The target is cytochrome C from Sphaerotilaceae.

Target sequence: MATKRSGAARMPARAVTTLAALALAATAAHAGRDTSRLPPNGHTPQLNYLQYCSGCHREDGRGAPAKGIPNMRGVLGHFLRVDGGREFIVKVPGVSHTPLADSDVAALMNWLLAGIAQPSTPSGTAPYTADEIARLRRERLVDVPGTRKQLVERLHGMGHAL

Starting minibinder sequence: PPNLTPEERAAAKKIWDDLLKAREDVRDVIDELEEIRDGDSDNADEIQEAIEILEAIRQAILNLQKEVSALL

Structure prediction before any mutation:
């Protein structure tokens, strides 16, 4: 265990301030943007997941349920089994407000359902398309926590653990 | 994509996987610091500054992953 790399973590105050300013600028640039006209960014769905989702959901999708960040691993696809679930998982603010083109959001959702969400994704699930994402992102979901609760209660009644 | 030999592609894939694990390990440290911060109001600001440095490190690792992805 002797290979701790020295010199890490000691940054001068200017470098810390500059990194903080860049992080704040990137965050502000993402807030409130109209995503309907963004071009595709050329990144893989996994890169987009790491950039925009993994901060809360972690790299493997496990979330932090005790802090209100749901686990997606092995369960996200259950939402496809109830009316309104396919729409809901796109309409959550973490997805609907993400500064990605509609085609990148579609690819991201399809990647999540094909990977992290397995095996919960029903076989024969139609992939999301950019047009479907665009429609879903145009209309706000007013009560996200309440909507999630109702969908999860229905899924529990069907015997699906979430 | 570049013309990688099979050996070079395997090496790039391993680097990608190692970077992904490093991001997860840094996140584990952040989670521990958040617990300490939440239980220690006297030091919360200093602990939050350390967390922000670690988040910047996670972003830097992601930037390296973007470069590796361009090779694959």
């Amino acid at each position: 265990m002797a290979t701790k790399r020295s010199g890490a973590a000691r940054m001068p105050a200017r470098a810390v301030t500059t990194l903080a300013a860049l992080a704040l600028a990137a965050t502000a640039a993402h807030a409130g943007r109209d995503t309907s006209r963004l071009p595709p960014n050329g990144h893989t769905p996994q890169l987009n997941y790491l950039q925009y989702c993994s901060g809360c959901h972690r790299e493997d999708g496990r979330g932090a349920p005790a802090k209100g960040i749901p686990n997606m691993r092995g369960v996200l696809g259950h939402f496809l089994r109830v009316d309104g679930g396919r729409e809901f998982i796109v309409k959550v603010p973490g997805v609907s407000h993400t500064p990605l083109a509609d085609s990148d959001v579609a690819a991201l959702m399809n990647w999540l359902l094909a990977g992290i969400a397995q095996p919960s994704t029903p076989s024969g699930t139609a992939p999301y398309t950019a047009d479907e994402i665009a429609r879903l992102r145009r209309e706000r979901l007013v009560d996200v926590p309440g909507t999630r609760k109702q969908l999860v209660e229905r899924l529990h009644g069907m015997g699906h653990a979430l | 994509p570049p013309n990688l030999t099979p050996e070079e592609r395997a090496a790039a894939k391993k680097i990608w996987d190692d970077l992904l694990k490093a991001r997860e390990d840094v996140r584990d440290v952040i989670d521990e610091l958040e617990e300490i911060r939440d239980g220690d109001s006297d030091n919360a600001d200093e602990i939050q500054e350390a967390i922000e440095i670690l988040e910047a490190i996670r972003q830097a690792i992601l930037n390296l992953q973007k470069e590796v992805s361009a090779l694959l």

All structures and binding outcomes here are computational predictions, and none has been measured.

Is predicted binding better or worse with E34D/L62M in the binder? Much worse, most likely. In the parent sequence, meaning the best design so far, E34 on helix 1 forms a salt bridge with target K67, and L62 on helix 2 rests against target L50 and Q51. The new design cannot be placed reliably, so either the shorter acid or the more flexible methionine could be responsible.

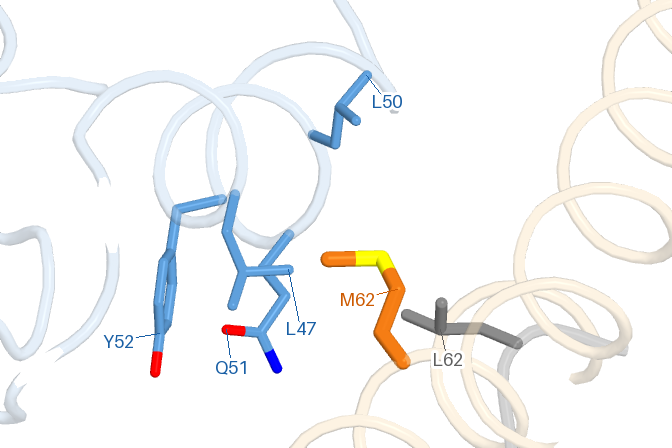
L62M near target L47, L50, Q51 and Y52, with the old side chain gray, the new one orange and target residues blue. The close-ups each come from a single predicted structure, whose polar contacts are dashed; the discussion ignores those that don't recur across predictions.

Is S69H worth synthesizing for tighter binding? No, it is predicted to bind worse. The helix 2 serine only grazes target T44 and L47. Histidine may be too bulky here, though the modelled pose is too uncertain to tell.

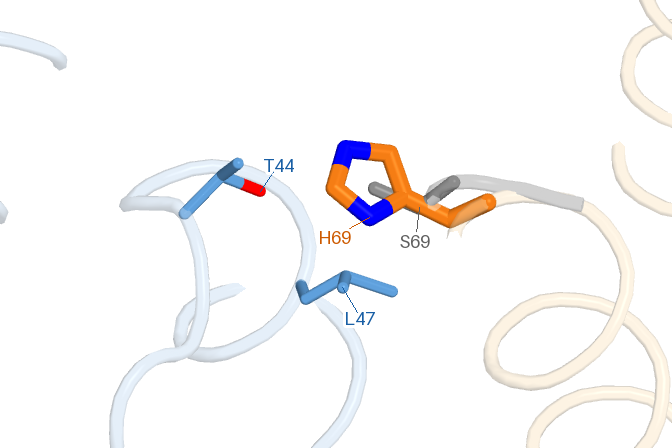
S69H beside target T44 and L47.

If we make R27K/E34D, do we lose predicted affinity? Yes, it falls sharply, and no dependable pose emerges. R27 on helix 1 lies along target R58, despite their like charges, and hydrogen-bonds to the target's G55 backbone. Lysine may not reproduce that arrangement, but E34D is present again and could also be the cause.

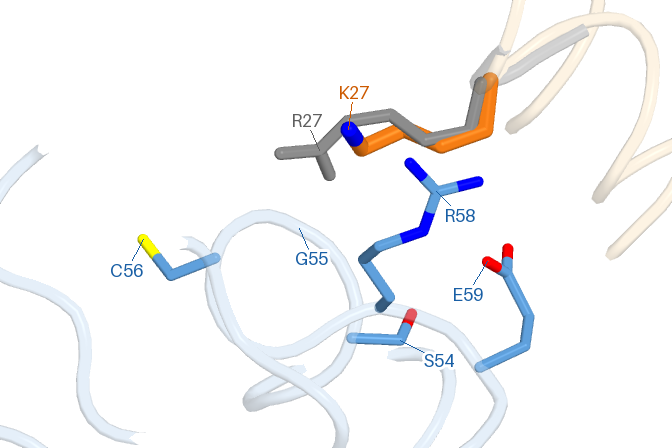
R27K, overlaid on the earlier pose, near target S54, G55, R58 and E59.

Does K66E improve or weaken predicted binding? It weakens it greatly, leaving the pose unresolved. The helix 2 lysine lies against target H43 and L47 and hydrogen-bonds to target Q51. Glutamate is shorter and cannot donate a hydrogen bond, which probably makes it a poor substitute.

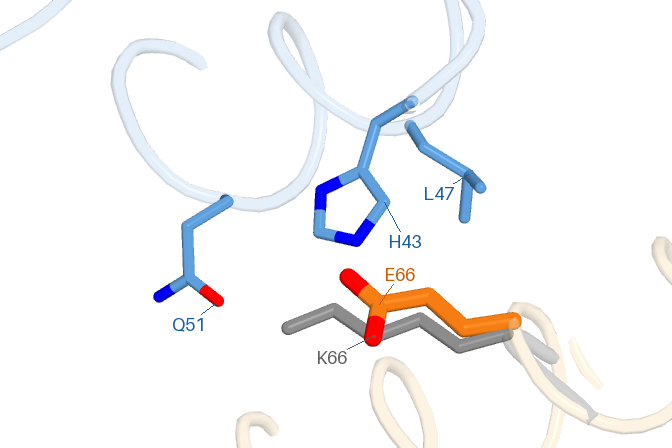
K66E, overlaid on the earlier pose, with target H43, L47 and Q51.

Does L20Y/Q65M merit synthesis? Yes, it is predicted to bind better and becomes the parent sequence. On helix 1, Y20 meets target L50 and E59, as leucine did. On helix 2, M65 brushes target L47 and L50, as glutamine did. Binder R23 stops resting against target E59. Both new side chains could suit these leucines, but the contacts neither explain the gain nor divide the credit.

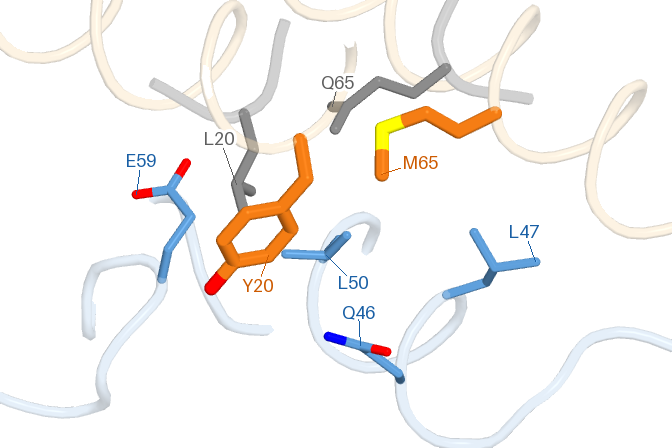
L20Y/Q65M with target Q46, L47, L50 and E59.

Would K13E cost us predicted affinity? Yes, a great deal. K13 on helix 1 has no lasting contact with the target, and the mutant has no trustworthy pose. The charge reversal may matter, but the contacts offer no explanation.

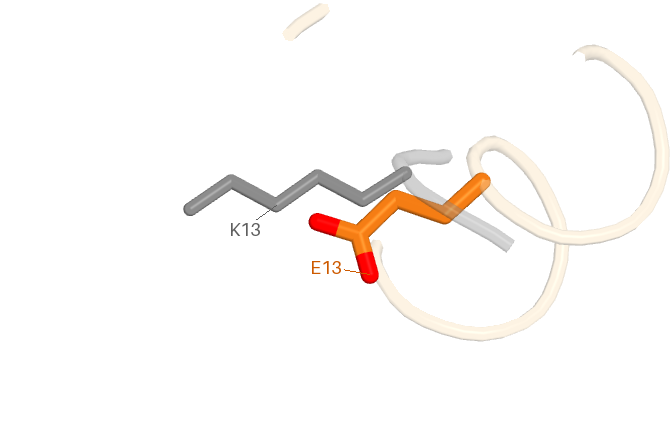
K13E, with no target residue near enough to draw.

Which way does W16Y move predicted binding? Toward tighter binding, so it joins the parent sequence. The helix 1 tryptophan sits against target Q46 and L47. Tyrosine keeps the L47 contact and hydrogen-bonds to Q46, while binder M65 settles against target L50. A smaller ring with a hydroxyl seems to suit this partly polar, partly greasy spot.

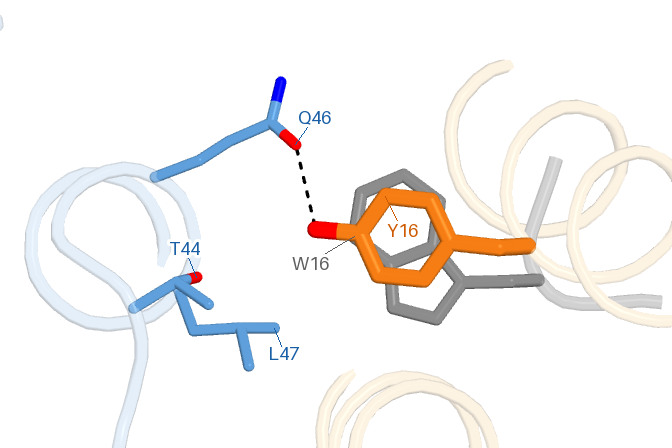
W16Y beside target T44, Q46 and L47.

Is Y20E/R23L worth making? No, it is expected to bind far worse, and its placement is uncertain. Y20 covers target L50 and E59, while R23, a helical turn away, hydrogen-bonds to that leucine's backbone and forms a salt bridge with E59. Adding an acid and removing a positive charge probably both disfavor the approach to E59.

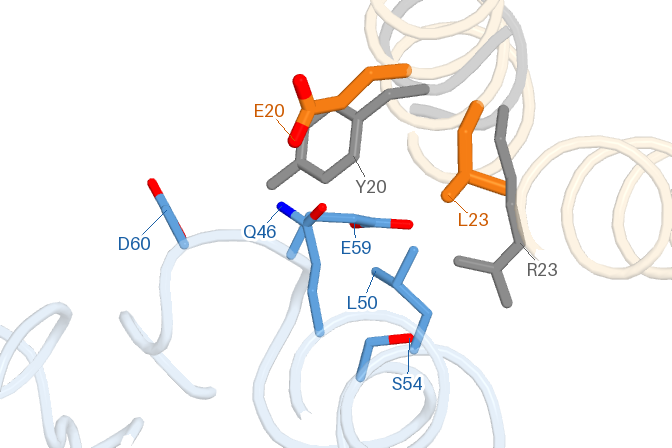
Y20E/R23L, overlaid on the earlier pose, near target L50, S54 and E59.

If we make Q59Y, does predicted affinity fall? Yes, steeply. The helix 2 glutamine hydrogen-bonds to target Q51, whereas tyrosine finds no steady partner. Binder R23 also loses its bond to the target's L50 backbone. The ring apparently cannot stand in for the flexible amide.

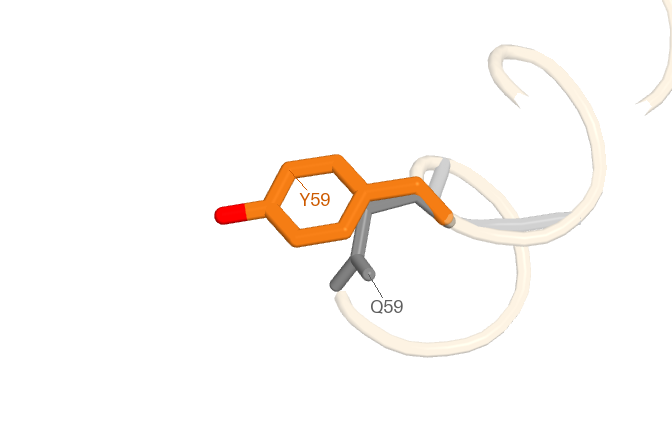
Q59Y, with the old binder overlaid on the new pose and no target residue in range.

Is predicted binding stronger or weaker with Y16F/K66V? Much weaker. F16 still touches target L47, and V66 still touches target H43 and L47, but the hydrogen bonds to target Q46 and Q51 disappear. A salt bridge from binder E34 to target K67 forms without rescuing the design. The polar tips probably matter, although their separate contributions are unknown.

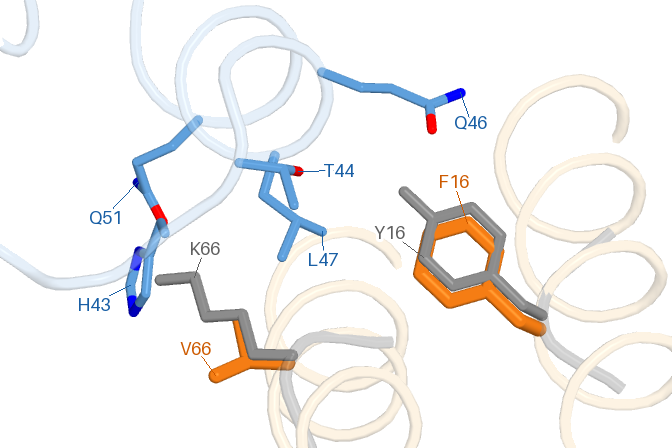
Y16F/K66V with target H43, Q46, L47 and Q51.

Should we synthesize E24L? Yes, it is predicted to bind more tightly, and it enters the parent sequence. E24 on helix 1 puts its negative charge close to target E59. Leucine keeps the contact without the charge, and the pose shifts. Relief of that repulsion is the likely benefit.

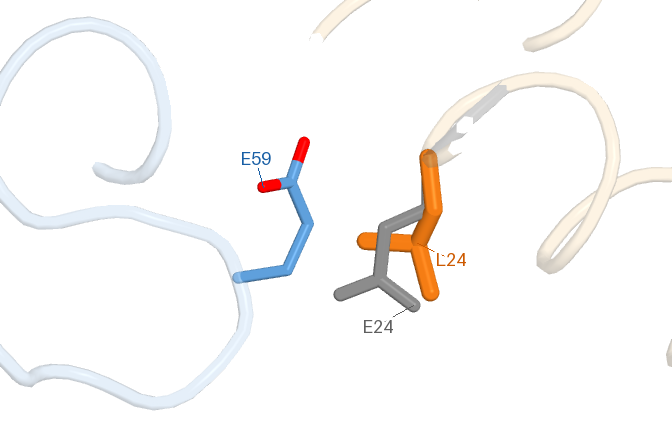
E24L beside target E59, with the old binder overlaid on the new pose.

Do we give up predicted affinity with Y20L? Yes, a lot. Leucine touches the same target residues, L50 and E59, but the pose moves and binder M65 leaves target L47. Binder R23 gains contacts with target S54 and E59, and E34 pairs with target K67, without making up the loss. This reversal isolates the tyrosine, whose broader ring may help seat the binder.

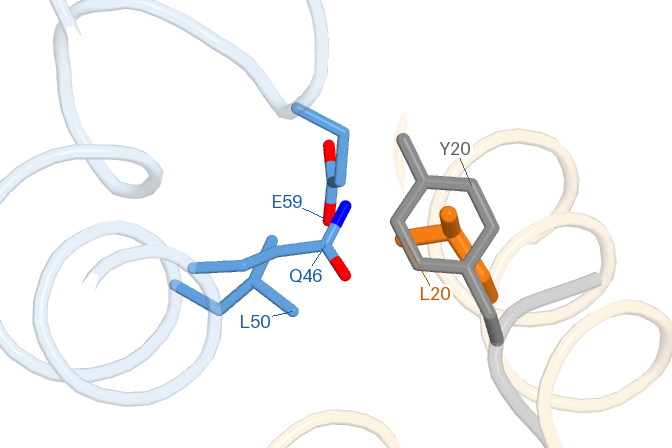
Y20L with target Q46, L50 and E59.

Does E67D/A70D help or hurt predicted binding? It hurts badly. On helix 2, E67 lies against target R33 and T35 and forms a salt bridge with R33, while A70 skims target N41. In the shifted pose, neither aspartate keeps a contact. D67 may be too short, though D70 could also contribute.

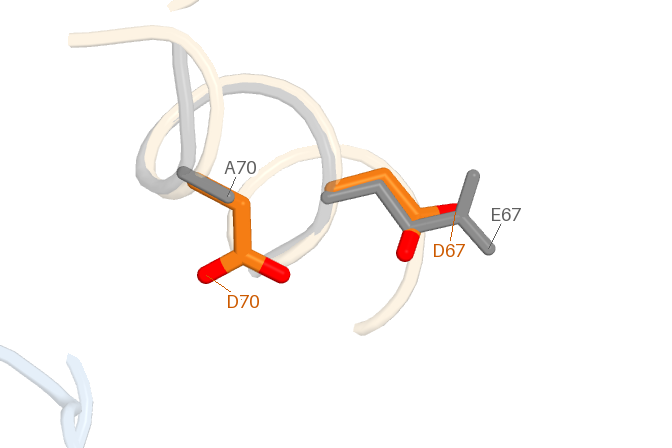
E67D/A70D, with the old binder overlaid on the new pose and no target residue in range.

Is N63F/L72T a good candidate for synthesis? No, it is predicted to bind far worse. N63 on helix 2 lightly touches target T35, and the terminal L72 rests on target H43. Both replacements lose touch, the pose shifts, and binder Q59 loses its hydrogen bond to target Q51. Either added bulk at 63 or lost hydrophobic surface at 72 could be responsible.

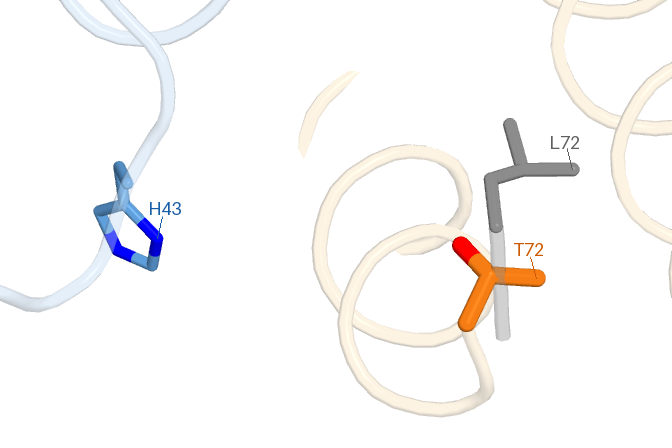
L72T beside target H43.

If we make R23L/S69I, is predicted affinity lost? Yes, it drops heavily. R23 gives up its salt bridge with target E59, and S69 its hydrogen bond to target N41, a contact it makes in the current parent sequence. L23 instead leans on target L50 and E59, and I69 on target H43 and L47. The binder shifts, gaining some contacts elsewhere, but R27 releases target G55 and Y20 leaves target E59. Nonpolar contact seems a poor exchange for these polar bonds.

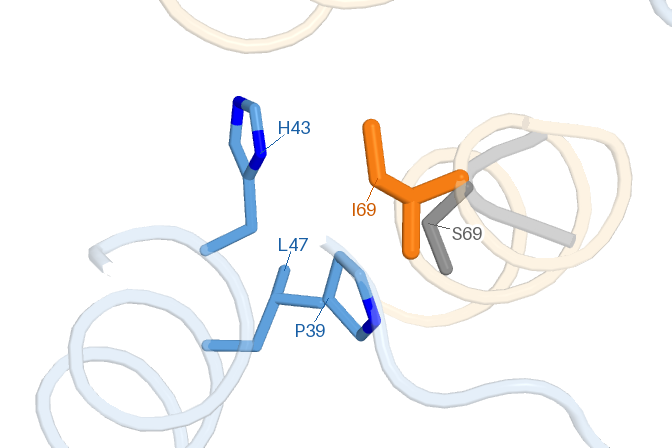
S69I near target P39, H43 and L47, with the old binder overlaid on the new pose.

Is binding expected to be better or worse with D42E/S69H? Far worse. Binder loop position 42 makes no steady target contact with either acid. H69 trades serine's contacts with target N41 and H43 for T44 and L47. The shifted binder forms new polar bonds through Y20, R23 and E34, but loses the one from R27 to target G55. Histidine is the likelier cause, given its earlier result alone.

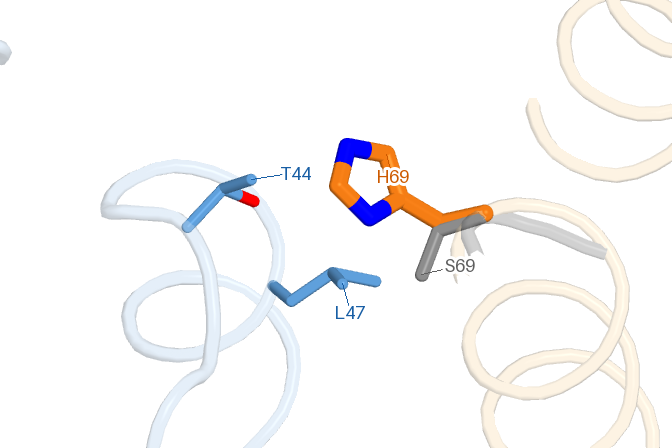
S69H near target T44 and L47, with the old binder overlaid on the new pose.

Would Y16S be worth synthesizing? No, predicted binding is much weaker. Y16 now nestles against target H43, Q46 and L47 and hydrogen-bonds to Q46. Serine merely grazes target T44 and Q46, and the binder adopts a different pose. A hydroxyl apparently needs the ring's reach and bulk to be useful here.

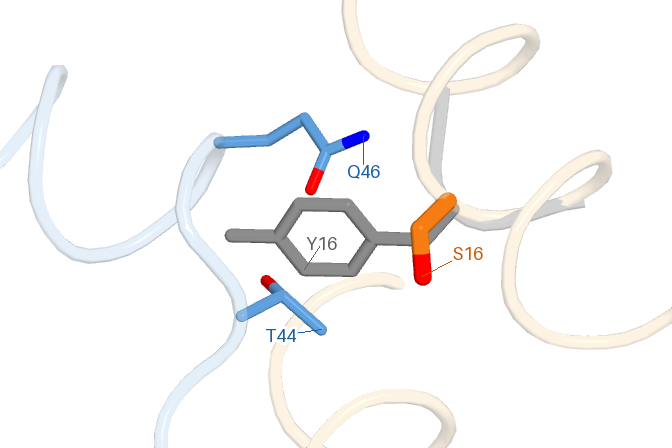
Y16S near target T44 and Q46, with the old binder overlaid on the new pose.

Does E67Y sacrifice predicted affinity? Yes, it falls. Tyrosine keeps neither the salt bridge with target R33 nor the contact with target T35, and the pose shifts. Together with the aspartate result, this suggests that the position needs both negative charge and reach.

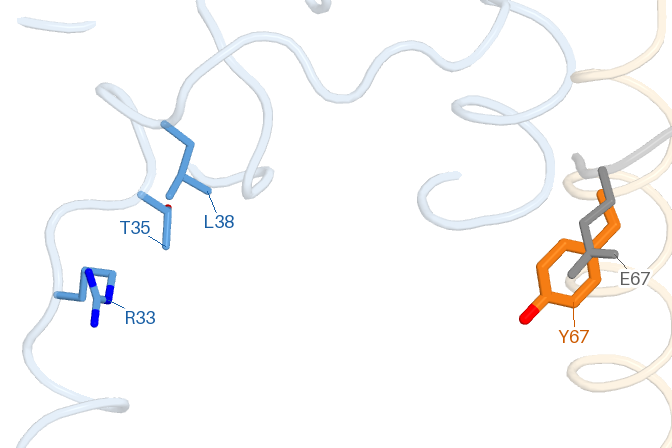
E67Y near target R33, T35 and L38.

The best design carries W16Y/L20Y/E24L/Q65M. It is predicted to bind far better than the starting sequence, with a confidently modelled interface.

Final sequence: PPNLTPEERAAAKKIYDDLYKARLDVRDVIDELEEIRDGDSDNADEIQEAIEILEAIRQAILNLMKEVSALL

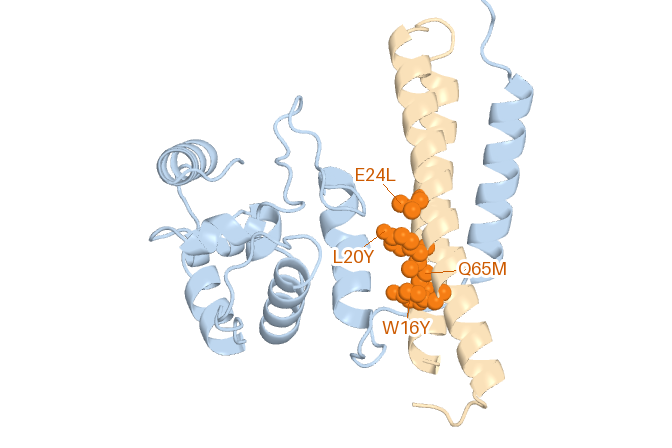
The final complex, with the target pale blue, the binder pale orange and the mutated side chains as orange spheres.

On binder helix 1, the predictions favor tyrosine at 16, where it covers target L47 and hydrogen-bonds to Q46, and tyrosine at 20, over target L50 and E59. Beside that same glutamate they favor an uncharged leucine at 24 and, less certainly, arginine at 23. Binder R27 reaches the target's S54 and G55 backbone, and binder D31 pairs with target R58, though neither was tested alone.

On helix 2, they favor Q59 and K66 as hydrogen-bonding partners for target Q51, a long acid at 67 for target R33, and a small polar residue at 69 for target N41. Nonpolar binder residues L62, M65 and L72 cover the target's L50, L47 and H43, although their individual importance is unproven.

The predictions argue against acids at binder positions 13, 24 and 66, a small side chain at 16, leucine at 20, and rings at 59, 67 or 69. They also discourage trading a hydrogen bond or salt bridge for nonpolar contact alone.